Researcher: The target is an actinomycete protein of peptidase inhibitor family I36, or possibly one domain of it.

Target sequence: MRKVKMMRTAAALALAVGTMTAVTATQAQAAEAAASHGCPSGYVCAYPGAGWNGDRPSHKWYTYGAHNLSNMVGTYRLYNNQTGGATVRTCTGYNGTGCQGYLPAGWYIDKDMTPINSITLQP

Starting minibinder: QETEAERRRREYEELRAFLEERFGDKLRSPKNRRKFEEMMDDIRDNGGPQPASPRALAGFSAWLDKQ

Computed backbone of the complex, before any changes:
Amino acid sequence: MRKVKMMRTAAALALAVGTMTAVTATQAQAAEAAASHGCPSGYVCAYPGAGWNGDRPSHKWYTYGAHNLSNMVGTYRLYNNQTGGATVRTCTGYNGTGCQGYLPAGWYIDKDMTPINSITLQP
Amino acid sequence: QETEAERRRREYEELRAFLEERFGDKLRSPKNRRKFEEMMDDIRDNGGPQPASPRALAGFSAWLDKQ
């Protein structure tokens, strides 16, 4: 990329895309693993605080549908490492009620999880 | 020296410009434009989602394609 000022955002995206078309499957796996932050492929993960917590998620979810939360107080980084077009939503009610927003795969958000009582994972 | 507010605005504008350049064709759809603008508003107002991994482009593209 010639636009240096967008390098941090573009570099994360370009690293993932630009090397996979010209490289072996092993190199593509290594790039994906480096960007996993300890969240296995197909999972949604949460990290205490506004960072990656040394790549140690405190919570992981895999199955589609609602997941009720307990004792998640304060800011967490919510990272969607699912595949395809799968999203995650945060919900103020239990059992996936009162949901807002959609977090796409490959994206994270730092969010005060105190009022959040469930999340939903959907394809 | 850039303030925190100036940095957030610059990063927001850079991300918006990148996504509009990359996905311009898909963003011609009024439905996709609305979805995109809602996400960009959330980023601007609430510190919403940020890209973090190799799959972010494909994830964003697939998310735009959903009903």
């Amino acid at each position: 990329m010639r636009k240096v000022k967008m390098m941090r955002t573009a570099a994360a995206l370009a690293l993932a895309v630009g090397t996979m078309t010209a490289v072996t499957a092993t190199q593509a796996q290594a790039a994906e693993a480096a960007a996993s932050h300890g969240c296995p492929s197909g999972y949604v993960c949460a990290y205490p605080g506004a960072g990656w917590n040394g790549d140690r998620p405190s919570h992981k979810w895999y199955t589609y549908g609602a997941h009720n939360l307990s004792n998640m107080v304060g800011t967490y980084r919510l990272y969607n490492n699912q595949t395809g077009g799968a999203t995650v939503r945060t919900c103020t009610g239990y059992n996936g009620t009162g949901c807002q927003g959609y977090l796409p795969a490959g994206w994270y958000i730092d969010k005060d999880m105190t009022p959040i009582n469930s999340i939903t994972l959907q394809p | 020296q850039e303030t925190e507010a100036e940095r957030r605005r610059r990063e927001y504008e850079e991300l918006r410009a990148f996504l509009e350049e990359r996905f311009g064709d898909k963003l011609r759809s009024p439905k996709n434009r609305r979805k995109f603008e809602e996400m960009m508003d959330d980023i601007r107002d609430n510190g919403g989602p940020q890209p973090a991994s190799p799959r972010a482009l494909a994830g964003f593209s697939a998310w735009l394609d959903k009903q």

Where does the binder sit?

Modeller: Mainly on strands and loops in the target's C-terminal half, with some contacts near its N-terminus. Every structure and binding outcome here is computed, not measured.

Researcher: Binder P51 rests on target T9, L13 and W107, and binder L57 on L13. Is P51A with L57Y an improvement?

Modeller: No, it is predicted to be a big step backward, with no reliable placement on the target. Lost proline rigidity or added tyrosine bulk could be responsible.

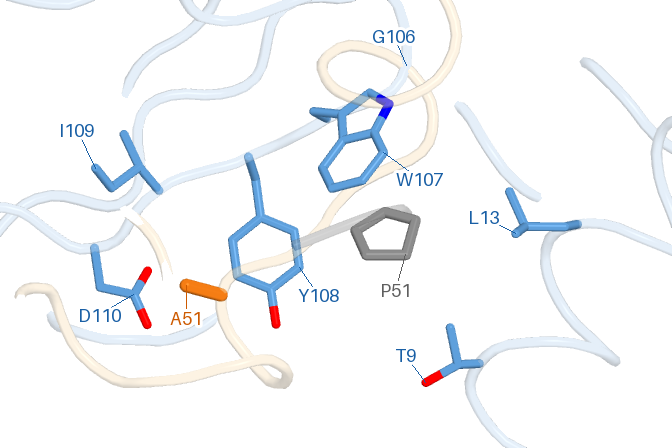
P51A laid onto the earlier pose near target T9, L13 and W107, with old side chains gray, new ones orange and target residues blue. Each close-up shows one of several predicted models, with close polar atoms joined by dashes; a bond that most other predictions lack is treated as absent in the text.

Researcher: Binder A56 lies against target G106 and W107, and its backbone hydrogen-bonds to W107. Evaluate A56Q: better, worse or equivalent?

Modeller: A much worse predicted binder. The pose moves, Q56 only grazes the target, and binder R55 loses hydrogen bonds. A long polar side chain probably suits this spot beside the tryptophan poorly.

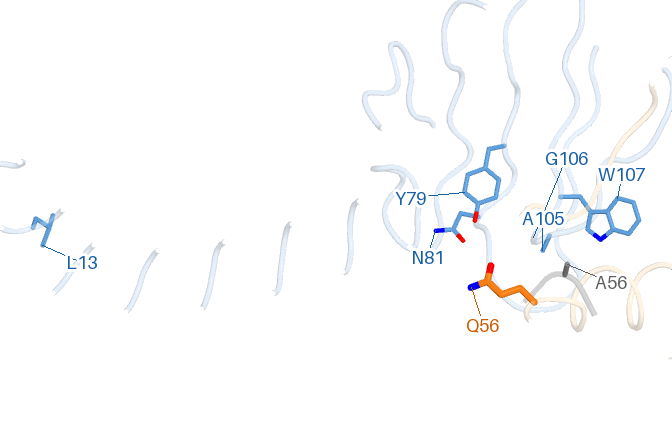
A56Q with target Y79, N81, G106 and W107.

Researcher: Binder G48, in a loop, brushes target Y108 and I109. Will G48P let the binder engage more strongly?

Modeller: No, far less strongly in the prediction. P48 only skims I109, the binder shifts, and its M39 leaves target W107. Proline may force an unsuitable bend in the loop.

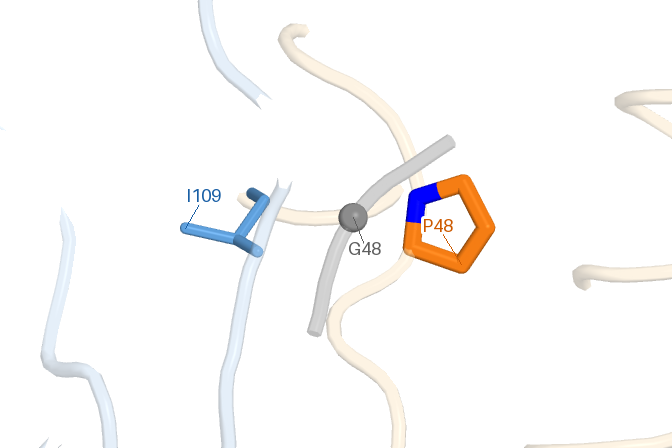
G48P with target I109.

Researcher: Binder E14 has no lasting target contact, while P51 touches target T9, L13 and W107. How does E14D with P51A fare?

Modeller: Far worse in the model, with no dependable pose. Both variants containing P51A behave this way, which casts suspicion on it, but it never appears alone.

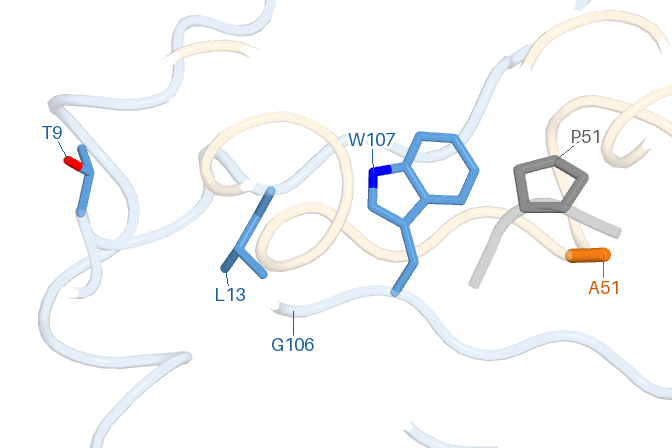
P51A with target T9, L13, G106 and W107.

Researcher: Binder L19, in the first helix, just reaches target W107. With L19V, would the complex be more or less stable?

Modeller: Much less stable, as computed. V19 makes no consistent contact, and binder M39 also loses W107. The shorter, branched valine may disturb the helix packing that positions other residues.

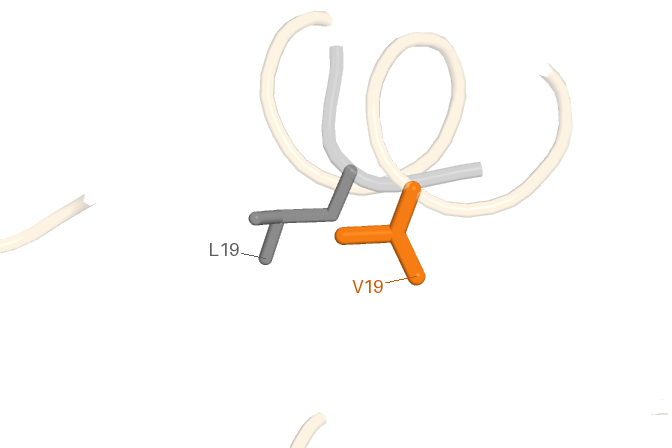
L19V, with the old binder laid onto the new pose and no target residue near enough to draw.

Researcher: Binder L15 lightly touches target T9. Is L15K an improvement over the best design so far?

Modeller: No, a large predicted step backward. K15 has no stable target contact. So small a loss hardly explains the drop, though a charge may disrupt hydrophobic packing here.

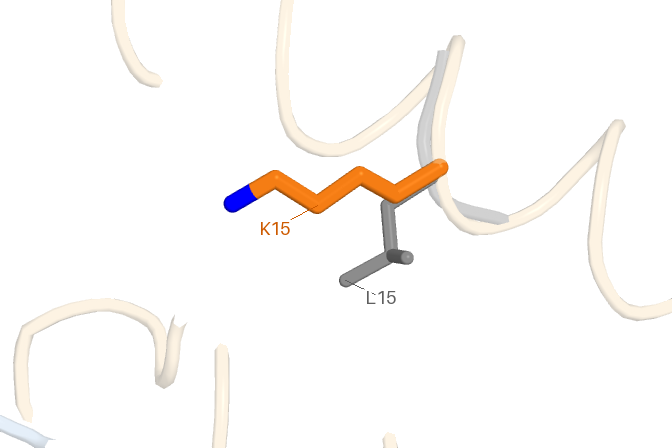
L15K, with the old binder laid onto the new pose and no target residue within drawing range.

Researcher: Binder R55 hydrogen-bonds to target S41, N81 and the backbones of N81 and Q82, and lies against G106. How would you rate R55Q?

Modeller: As a far worse predicted binder. The pose changes and Q55 merely grazes target A105. Glutamine probably lacks the reach and multiple hydrogen-bond donors of arginine.

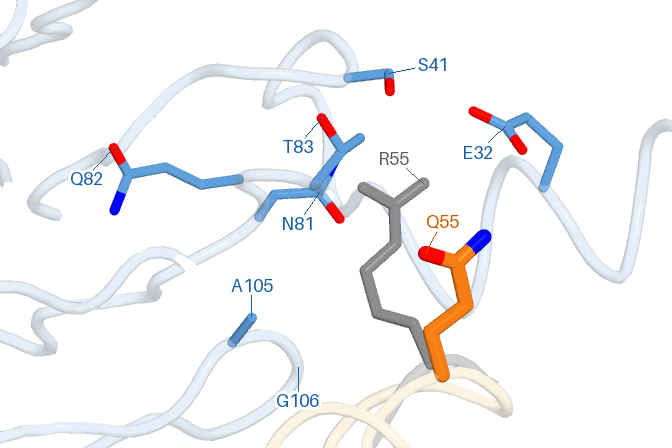
R55Q with target S41, N81, Q82, A105 and G106.

Researcher: Binder I43 has no regular target contact, and G47 brushes target I109 and D110. Will I43L with G47F strengthen engagement?

Modeller: Yes, binding is predicted to be stronger, and both replacements carry forward. In a shifted pose, L43 settles on target W107 and I109, while F47 has no lasting contact. Binder E38 gains a salt bridge to target R89 and packing on G101 and Y102, though binder P49 loses contacts. Leucine may fit the hydrophobic patch better, but phenylalanine could also reshape the loop, so neither gets sole credit.

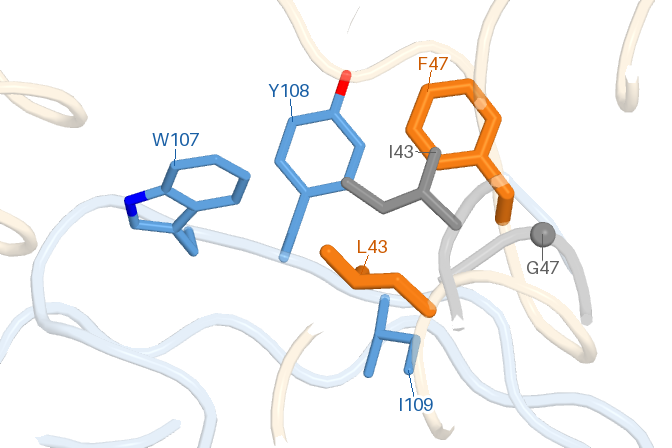
I43L and G47F with target W107, Y108 and I109.

Researcher: Binder R55 now hydrogen-bonds to target N81 and the backbones of Q82 and A105, and rests on A105 and G106. How does R55L compare?

Modeller: It fares much worse in the prediction. L55 has no persistent contact, probably because a hydrocarbon side chain offers nothing to those polar groups.

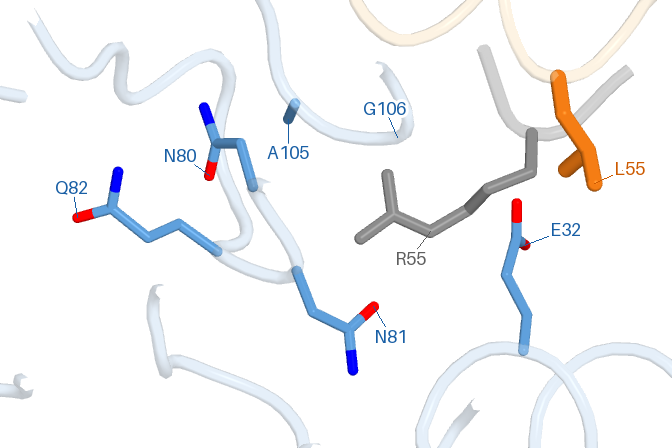
R55L with target N81, Q82, A105 and G106.

Researcher: Binder M39 lies on target P104 and W107, and R55 has those same hydrogen bonds. What would M39F with R55Y do to the complex's stability?

Modeller: It is expected to fall sharply. F39 keeps both partners, but the pose moves and Y55 only skims target A105 and G106. Losing arginine is a likely cause, although M39F may contribute.

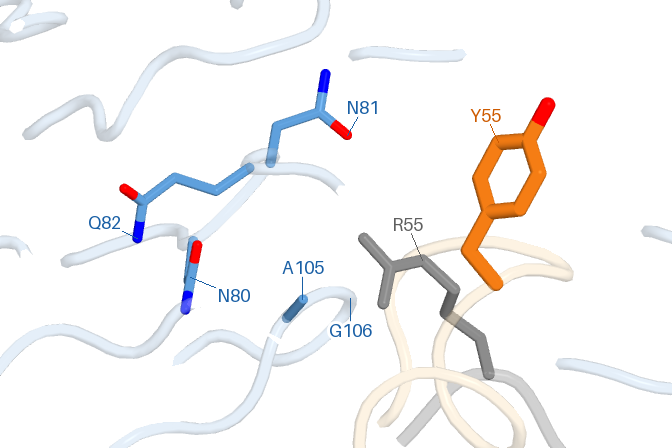
R55Y with target N81, Q82, A105 and G106.

Researcher: Binder K66 sits against target G85 and P123. Is K66G an improvement?

Modeller: No, it is predicted to be on par, so the lysine stays. G66 loses those contacts, suggesting that this end of the binder contributes little.

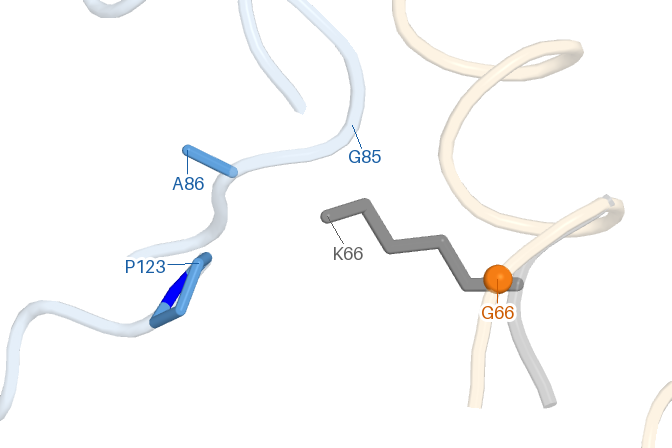
K66G with target G85, A86 and P123.

Researcher: Back to binder M39, on target P104 and W107. Is M39A better, worse or equivalent?

Modeller: Far worse for predicted binding. A39 only brushes target Y102. Alanine seems too short to cover the proline and tryptophan rings.

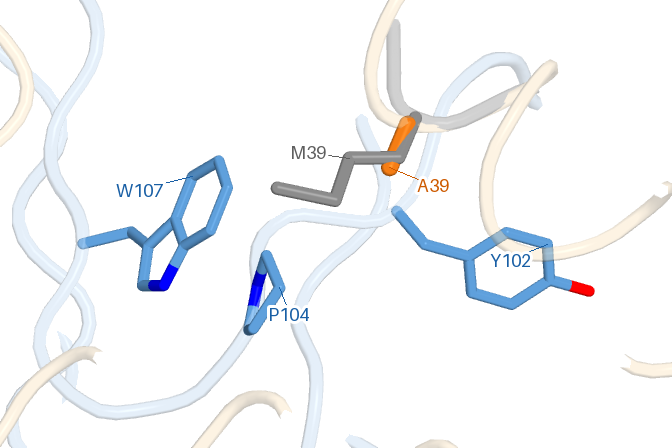
M39A with target Y102, P104 and W107.

Researcher: Besides M39 on those rings, binder A56 touches target W107 and hydrogen-bonds to it through the backbone. Will M39I with A56F bind more strongly?

Modeller: No, much less strongly in the model. Both new residues keep the old contacts, but binder L15 loses target W107, and binder E38 and D42 lose target Y102 and G101, respectively. The changed shapes may unsettle neighbouring packing, though their effects cannot be separated.

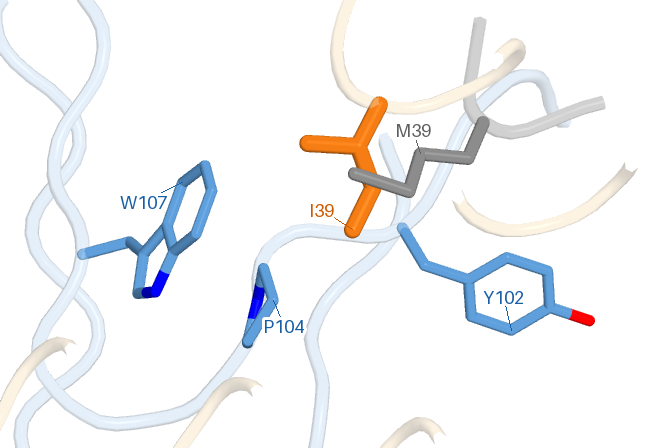
M39I with target Y102, P104 and W107.

Researcher: How does K66R fare, given that the binder's lysine touches target G85 and P123?

Modeller: About equally in the prediction, and it is not kept. R66 holds the same contacts, which fits a tolerant position.

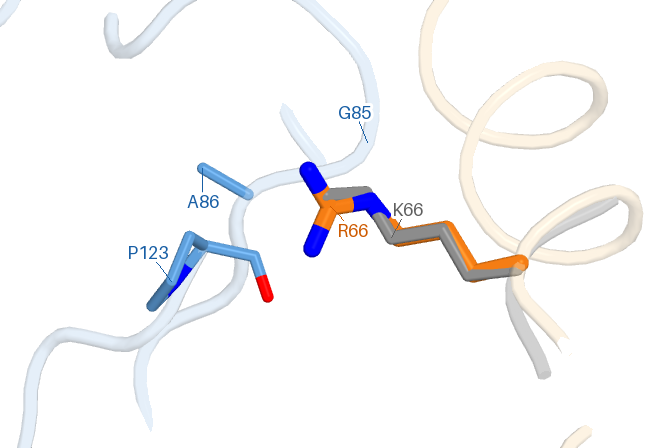
K66R with target G85, A86 and P123.

Researcher: Binder L43 rests on target W107 and I109. Would L43F make the complex more or less stable?

Modeller: About equally stable, as modelled, so leucine remains. F43 keeps both contacts and adds target L103. The patch apparently accommodates a ring without rewarding it.

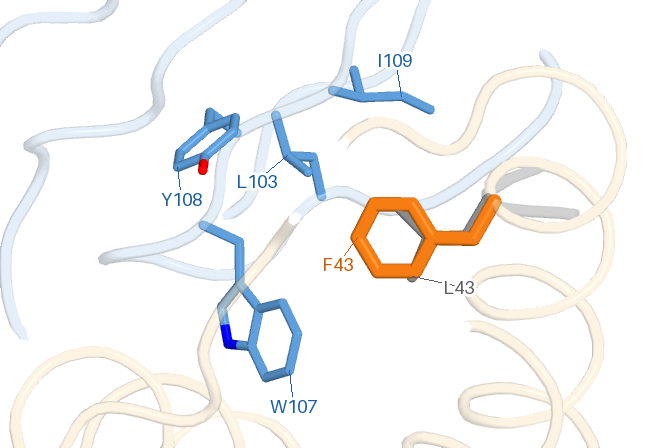
L43F with target L103, W107 and I109.

Researcher: Binder G48 now has no consistent target contact. Does G48V improve on the best design so far?

Modeller: Yes, it is a predicted improvement and carries forward. V48 nestles against target R77, Y108, I109 and D110. Valine probably fills empty space along the strand without proline's backbone constraint, though proline was assessed in an earlier design.

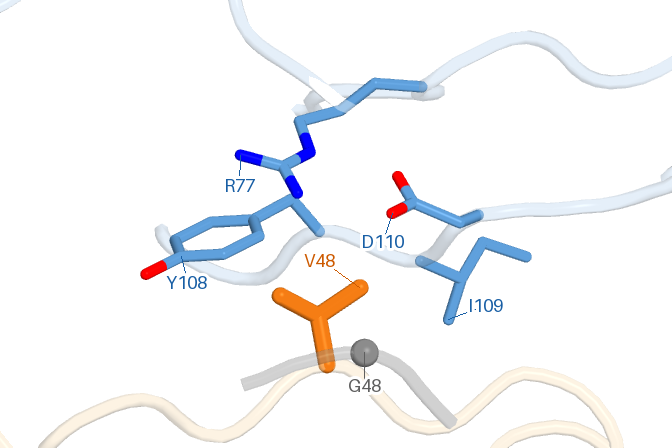
G48V with target R77, Y108, I109 and D110.

Researcher: Binder L43 touches target W107, while R55 hydrogen-bonds to target N81 and Q82 and lies on A105 and G106. What is your verdict on L43I with R55D?

Modeller: A much worse predicted binder. The pose shifts, I43 only grazes target I109, and D55 scarcely reaches A105. Short, negative aspartate is unlikely to satisfy the backbone carbonyls that arginine can, and the lost tryptophan contact may also matter.

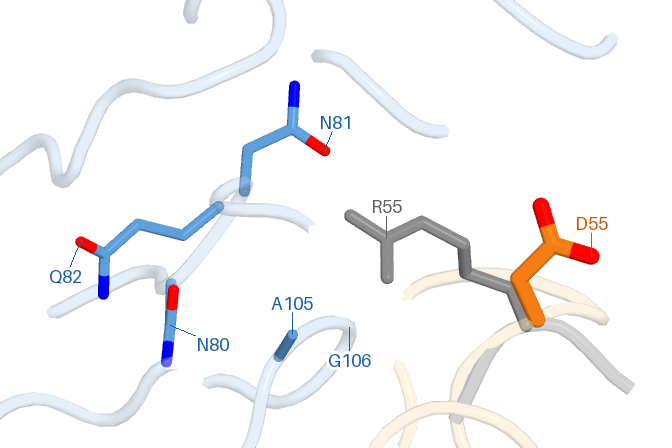
R55D with target N81, Q82, A105 and G106.

Researcher: Binder L43 is on target W107. Binder N46 lies against target I109 and K111, with a backbone-to-backbone hydrogen bond to D110. Will L43M with N46Y strengthen engagement?

Modeller: No, predicted binding is far weaker. The binder moves, and M43 only brushes target Y102. Y46 hydrogen-bonds to target Q100 and K111 but loses the D110 bond. Binder M39 leaves W107, and binder D42 loses its salt bridge to K111. The new bonds apparently cannot offset these losses, and either replacement could be responsible.

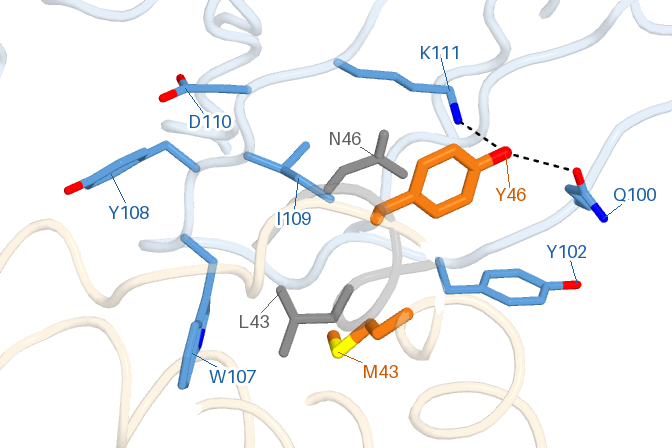
N46Y and L43M with target Q100, Y102, W107, D110 and K111.

Researcher: Which design is best overall?

Modeller: The one carrying I43L, G47F and G48V. It is predicted to bind far better than the start, with a confidently modelled interface.

Final sequence: QETEAERRRREYEELRAFLEERFGDKLRSPKNRRKFEEMMDDLRDNFVPQPASPRALAGFSAWLDKQ

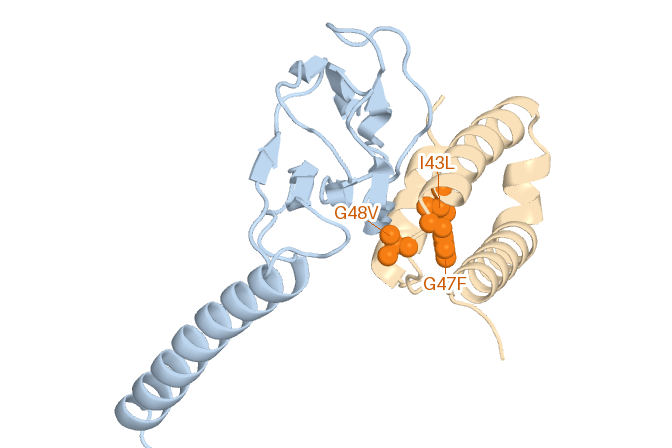
The whole final complex, with the target pale blue, the binder pale orange and side chains that differ from the start as orange spheres.

Researcher: What does this target want from a binder?

Modeller: The predictions favor hydrophobic cover around target W107, supplied by binder L15, L19, M39, L43 and A56. Position 39 does best with methionine, 43 accepts leucine or phenylalanine, and 56 favors alanine over glutamine. At binder position 48, valine adds packing along the target strand from Y108 to D110.

Around that patch, they favor arginine at binder position 55 for hydrogen bonds to target N81 and Q82. Binder E38 and D42 form salt bridges with target R89 and K111, and binder N46 bonds to the D110 backbone, though no variant isolates these. Binder position 66 is forgiving.

They argue against replacing binder R55, shortening L19 or M39, and putting lysine at 15 or proline at 48. Additional contacts alone do not guarantee better predicted binding.